The target is a DNA-binding protein from the bacterial family Burkholderiaceae. Its binding site is a largely hydrophobic surface where helices meet neighboring strands and loops, with small alanines set among bulkier aliphatic and aromatic side chains.

Target sequence: MNKQELIDAVASATGSSKAIAGEAIDAVIGAITEAVVKGDTVQLIGFGSFSQGERAARTGRNPSTGEEISIAAAKTVKFTAGKGFKDAVNGGAR

The starting design is a helical minibinder of 80 residues: SNNSIFYKRLFYIALIFYAKKLAEKTGDEELLKAAKDFGGYYYKRVEGMTDDEFAKLIQSPEFQEKYQKLMTALKKKAQQ

Computed backbone of the complex, before any changes:
């Protein structure tokens, strides 16, 4: 399913126009992206939350030379599904 | 499975973000108030709801009244 197919499905399910559904989807994606880039968390009650995660700095070995190397810390993007989303994936009931 | 409820949950969340964004972009204080009022009403009630409870909520007269007020303000501003 691509973005346009998602917009169509949302418009169909809600009875809204495709234009409004498209603007709404764009706005939430943009808000999530902007907030997470800044290190903020976006909690979408009934759906899930988006946040930064991190990968700690560590030591490893160069696979070409076998030499010990430092691997820098990095930021990641994390999604945590809420109950509503998890329930939908499992057919609703627990 | 009721995939339409999942799309409805996504839509109402996304709609709140869109209405706030448009209100801030245009300086429309009435739209901003409508978005905050609907958003506060929505989030207070949907936490922990099953799909059956959610379906009843969104069909209720109170939900529909607040939703329609937001949509009226939103559509008027979006046409400009």
């Amino acid at each position: 399913m691509n973005k346009q197919e998602l917009i169509d499905a949302v418009a169909s399910a809600t009875g809204s126009s495709k234009a409004i559904a498209g603007e709404a989807i764009d706005a939430v994606i943009g808000a999530i992206t902007e907030a997470v880039v800044k290190g903020d968390t976006v909690q979408l009650i009934g759906f899930g939350s988006f946040s930064q995660g991190e990968r700690a700095a560590r030591t490893g070995r160069n696979p070409s030379t076998g030499e010990e190397i430092s691997i820098a810390a990095a930021k990641t993007v994390k999604f945590t599904a809420g109950k509503g989303f998890k329930d939908a994936v499992n057919g609703g009931a627990r | 499975s009721n995939n339409s409820i999942f799309y409805k949950r996504l839509f109402y969340i996304a709609l709140i973000f869109y209405a706030k964004k448009l209100a801030e972009k245009t300086g429309d204080e009435e739209l901003l108030k409508a978005a905050k009022d609907f958003g506060g009403y929505y989030y207070k009630r949907v936490e922990g709801m099953t799909d059956d409870e959610f379906a009843k909520l969104i069909q209720s007269p109170e939900f529909q009244e607040k939703y329609q007020k937001l949509m009226t303000a939103l559509k008027k501003k979006a046409q400009q």

Every structure and binding outcome here is a computed prediction, not a measurement. Each candidate changes the parent sequence, meaning the best binder so far. At the outset, the binder's first helix supplies most of the interface, while its second reaches the target's I45 and its fourth the target's I20.

The first candidate carries D51N, in the binder's third helix, where the aspartate has no consistent contact with the target. Predicted affinity relative to the parent sequence rises. The asparagine finds no partner either, though binder F6, R9 and I13 pick up target A88, G46 and I45, respectively, and binder L10 leaves target L6. Removing the charge may help indirectly. D51N is carried forward.

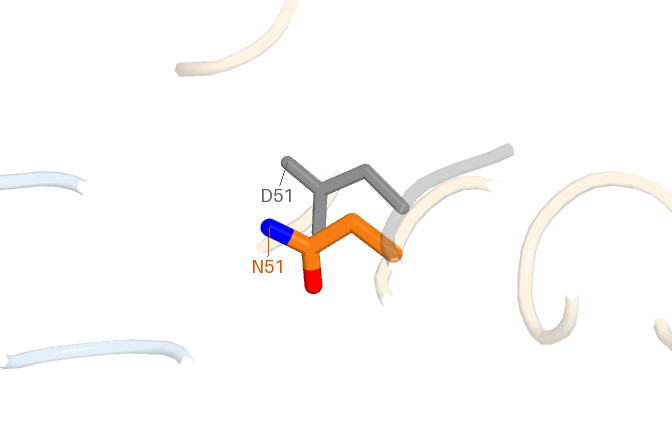
D51N, with no target residue near enough to draw; close-ups show the old side chain in gray, the new one in orange and target residues in blue. Only one of the repeated predictions is pictured each time, with dashes for its possible hydrogen bonds; the description keeps to bonds found in a majority of the models.

A14W replaces a first-helix alanine that rests against target A24 and V28. As a result, much of the predicted affinity is lost. The model cannot place this binder reliably, probably because a space that suits a methyl group has no room for an indole ring.

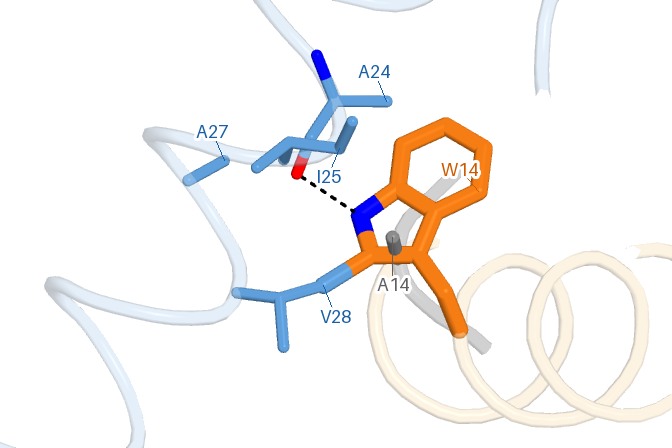
A14W beside target A24, I25, A27 and V28.

In the fourth helix, K75R changes a lysine that lies against target I20. The binder is expected to bind about as tightly. Arginine keeps the charge but only grazes I20, suggesting that this contact contributes little. The parent sequence keeps its lysine.

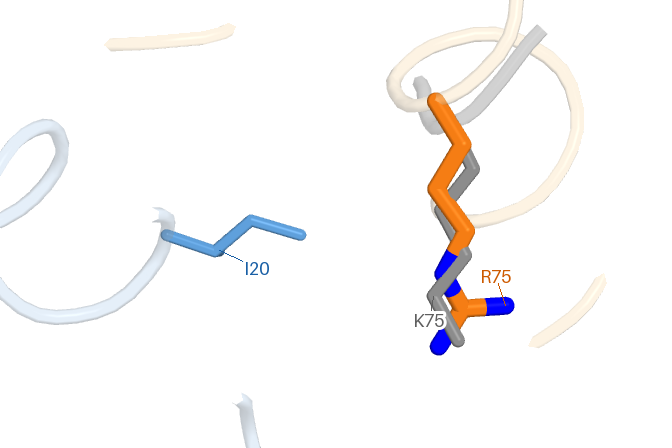
K75R with target I20.

Y42T swaps out a second-helix tyrosine that touches target I45. By the model's reckoning, this candidate is a far weaker binder than the parent sequence. No dependable bound structure emerges. Threonine is shorter and less suited to a helix, so the cost may lie in the binder's own fold.

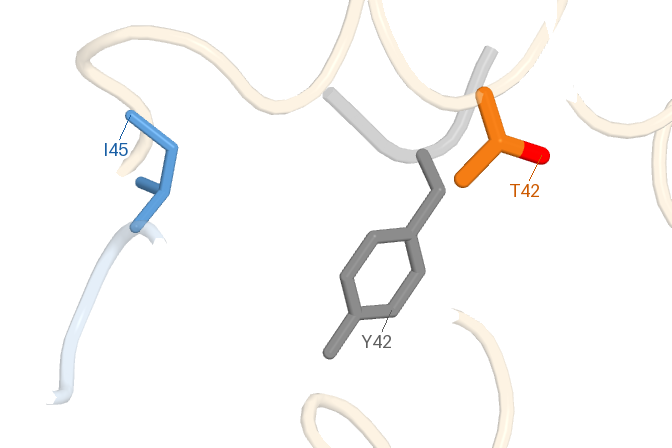
Y42T near target I45.

Next door, Y43L changes another tyrosine resting on target I45. Built into the parent sequence, it greatly loosens predicted binding. Leucine hardly reaches I45, binder I13 and Y42 lose that residue too, and binder F17 leaves target A27, although binder F11 gains target A24. Hydrophobicity alone seems not to be enough at this position.

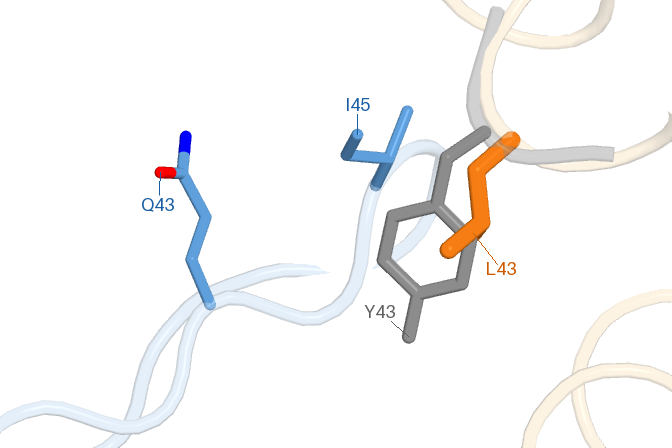
Y43L with target Q43 and I45.

F6S, R9Q and F11L arrive together in the first helix. Binder F6 touches target F47, G84, F85 and A88, R9 hydrogen-bonds to the backbone of target G46, and F11 covers target V10, T14 and S16. Adding these changes should make binding much weaker. The modeled placement becomes uncertain. Losing aromatic surface and the arginine's hydrogen bond could explain the drop, but no single change can be blamed.

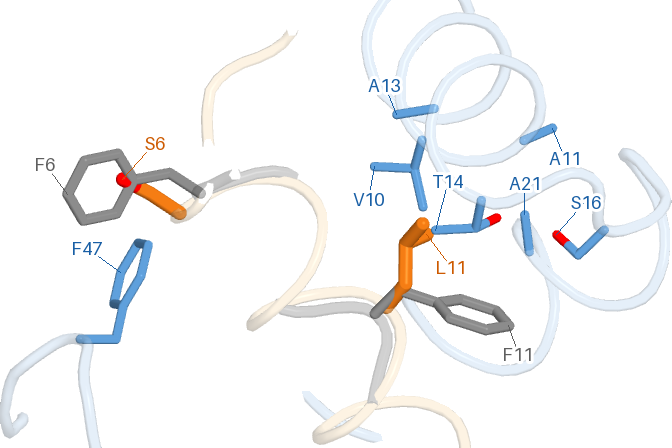
F6S and F11L, laid onto the earlier design's pose, with target residues including V10, T14, S16 and F47.

L15F enlarges a first-helix leucine that only brushes target I20 and A24. For this candidate, predicted affinity stays roughly level. The new ring and binder F11 both settle against target I20, and binder Y43 hydrogen-bonds to the backbone of target Q43. The extra contacts bring no clear benefit, and the change is left behind.

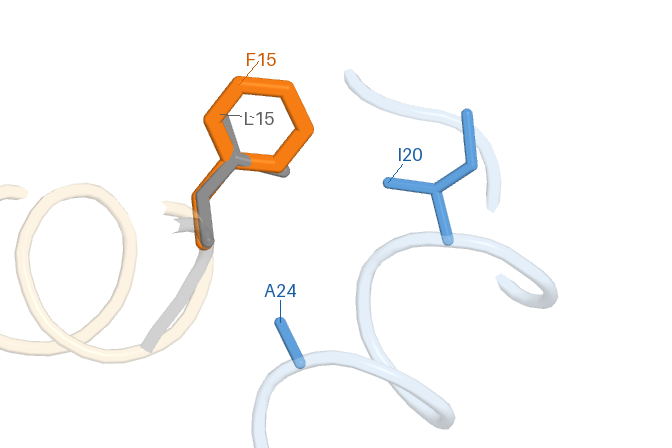
L15F beside target I20 and A24.

Y43D puts an aspartate in place of the second-helix tyrosine that leans on target I45. As a result, the binder gains predicted affinity. Aspartate stays against I45, as leucine did not, and binder L10 regains target L6, while binder I13, Y42 and E47 lose I45. Keeping position 43 in touch may matter, but the contacts do not explain why aspartate beats tyrosine. Y43D joins the parent sequence.

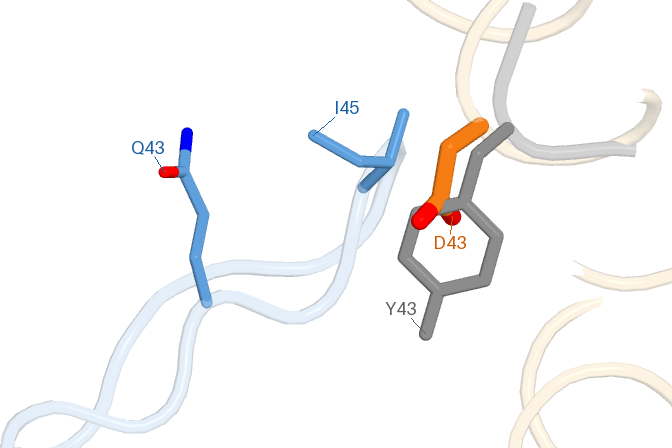
Y43D with target Q43 and I45.

The next candidate combines F6M, E47D and L57F. Binder F6 now touches target F85 and A88, the loop residue E47 skims target I45, and L57 in the third helix has no regular target partner. With these changes, the binder is expected to bind more tightly. M6 keeps the old contacts and adds target F47, which binder L10 also reaches. Binder D47 closes on target I45, and binder N51 meets target G84 and hydrogen-bonds to its backbone, while binder Y18 loses target A27. Flexible methionine may fit the aromatic patch better, though the credit belongs to the group. All three changes are kept.

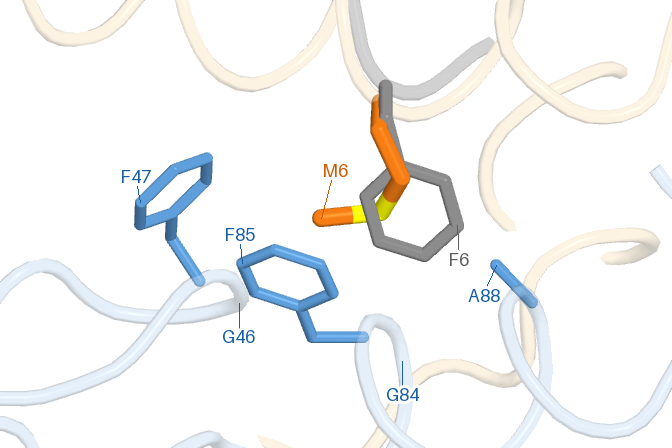
F6M among target G46, F47, G84, F85 and A88.

S4E, M49A and F54V alter a first-helix serine that grazes target A13, plus loop and third-helix residues with no lasting target contact. The model rates this candidate about as good a binder as the parent sequence. E4 rests on target A13 while binder K75 slips off target I20, apparently a minor trade. None is retained.

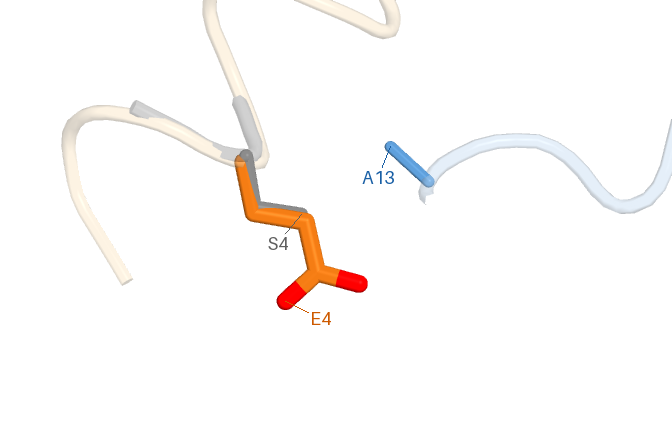
S4E next to target A13.

L10W replaces a first-helix leucine lying against target F47. Introduced into the parent sequence, it sharply loosens modeled binding. Tryptophan reaches target V10, I25 and F47, and new contacts form elsewhere, including a hydrogen bond from binder Y67 to the backbone of target T14. However, binder M6 loses target A88, and binder Y7 loses target L6 and A13. The large ring probably pushes its neighbors out of place.

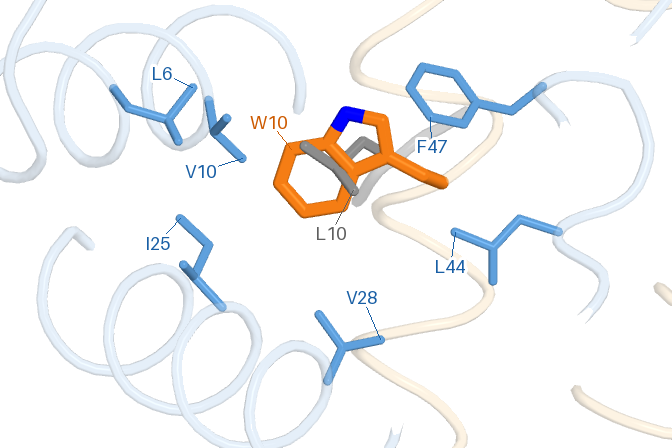
L10W among target L6, V10, I25, V28, L44 and F47.

I5A trims a first-helix isoleucine with no persistent target contact. This should make binding little different. Alanine makes no such contact either, so the interface seems not to need the larger side chain. The parent sequence stays as it is.

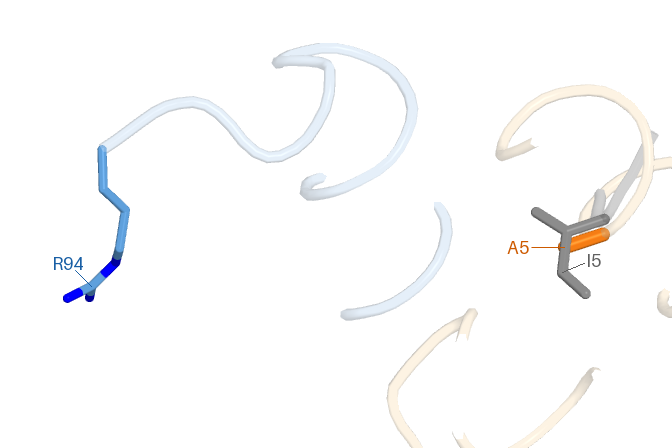
I5A with target R94.

A14P returns to the binder alanine nestled against target A24 and V28. For this candidate, computed affinity falls steeply. There is no trustworthy pose to inspect, but proline lacks the backbone hydrogen that a helix needs, and it likely distorts the main binding helix.

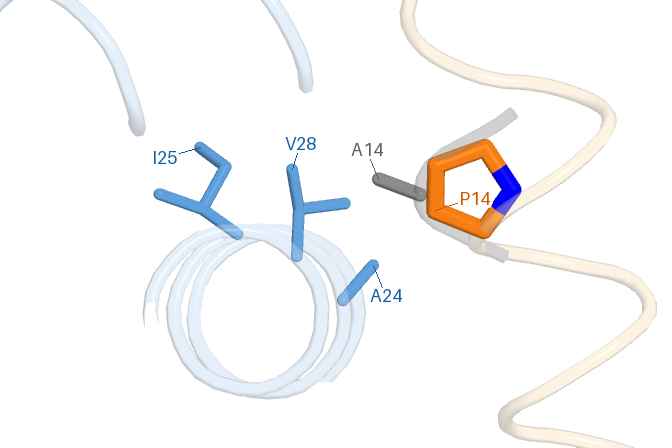
A14P beside target A24, I25 and V28.

K8L, L10Y and Y18R all fall in the first helix, where K8 touches target A13 and T14, L10 meets target F47, and Y18 lies over target E23 and A24. With these changes, a great deal of predicted affinity is lost. The model settles on no reliable arrangement. Tyrosine at position 10 may crowd the interface, echoing tryptophan, but its effect cannot be separated from the others.

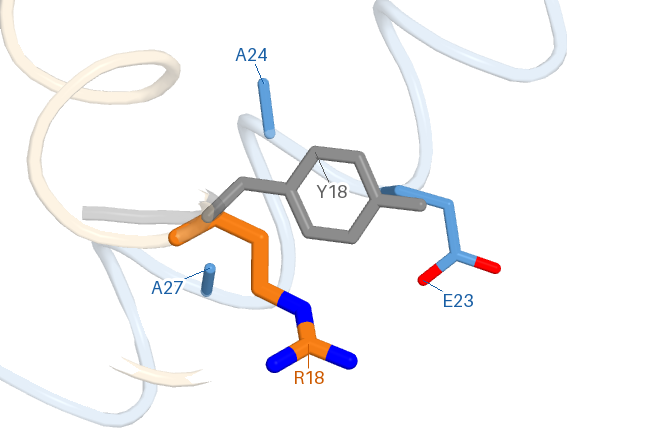
Y18R, laid onto the earlier design's pose, with target E23, A24 and A27.

K21E reverses the charge of a first-helix lysine in glancing contact with target A27. The binder is expected to hold on about as tightly. Glutamate also just brushes A27, while binder Y18 regains that residue. Charge seems to matter little at this edge, and the change is not adopted.

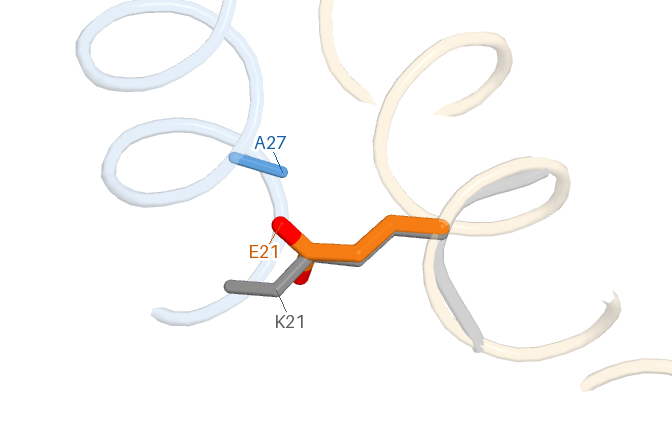
K21E near target A27.

S1M changes the binder's first residue, which has no stable target contact. By the model's estimate, the candidate binds about as well as the parent sequence. Methionine finds no partner either, presumably because the terminus lies outside the site. Serine stays.

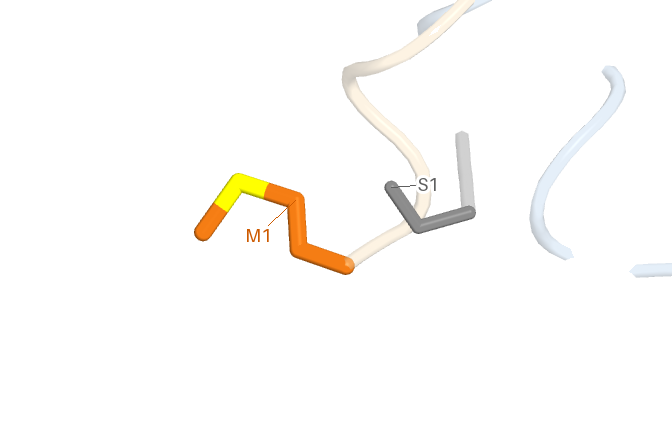
S1M, with the old binder laid onto the new pose and no target residue close enough to draw.

M6Q, Y7E and F11Y make the first helix more polar. Binder M6 touches target F47, F85 and A88, Y7 spans target L6, A9, V10 and A13, and F11 covers target V10, T14, S16 and I20. Together, the changes greatly loosen predicted binding. Q6 loses target A88, and E7 keeps only target L6. Y11 trades target I20 for A21 and hydrogen-bonds to target S16, while binder Y18 regains target A27. The new bond probably cannot repay the cost of putting polar groups on a greasy surface, though the individual effects are unknown. These changes are dropped.

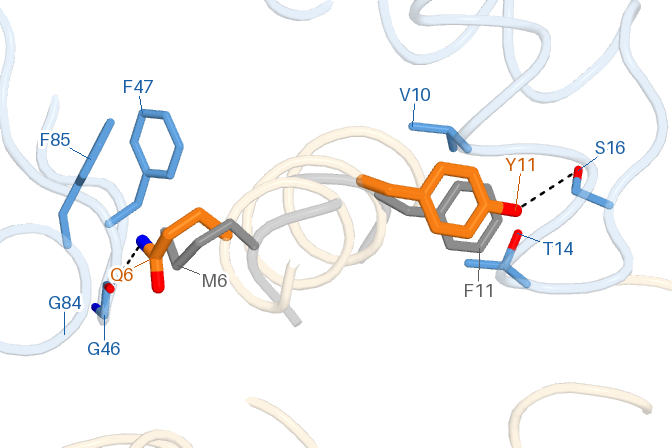
F11Y and M6Q with target V10, T14, S16, G46, F47, G84 and F85.

The best design overall carries F6M, Y43D, E47D, D51N and L57F. It is predicted to bind far more tightly than the start, with a confidently modeled interface.

Final sequence: SNNSIMYKRLFYIALIFYAKKLAEKTGDEELLKAAKDFGGYYDKRVDGMTNDEFAKFIQSPEFQEKYQKLMTALKKKAQQ

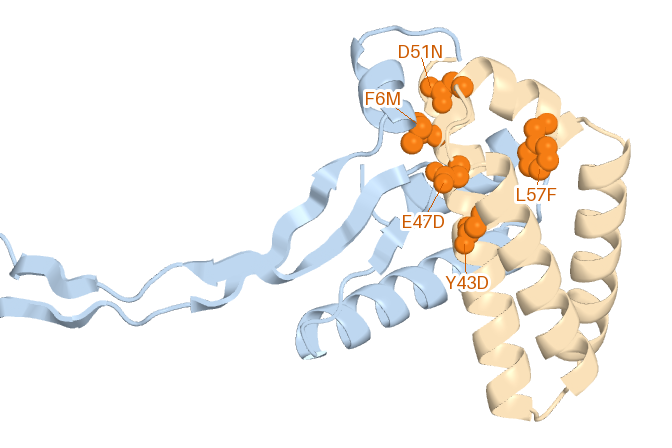
The final complex, with the target in pale blue, the binder in pale orange and side chains that differ from the start as orange spheres.

Against this target, the predictions favor an unbroken first helix with a well-fitted hydrophobic face. That means methionine or phenylalanine at binder position 6 against target F47 and F85, aromatic rings at 7 and 11 around target V10, a medium-sized leucine at 10, and a small alanine at 14 against target A24 and V28. Binder I13 and F17 extend this face over target L44, though neither is varied here.

Around that core, the favored design uses polar side chains. Binder R9 and N51 hydrogen-bond to the target backbone at G46 and G84, while binder D43 and D47 join V46 around target I45. Binder positions 1, 5, 15, 21 and 75 tolerate the changes tried.

The predictions argue against tryptophan at binder position 10 or 14, proline at 14, threonine at 42, leucine at 43, and making several core residues polar at once. Extra contacts alone are a poor guide: what seems to count is a side chain that fits without displacing the rest of the hydrophobic face.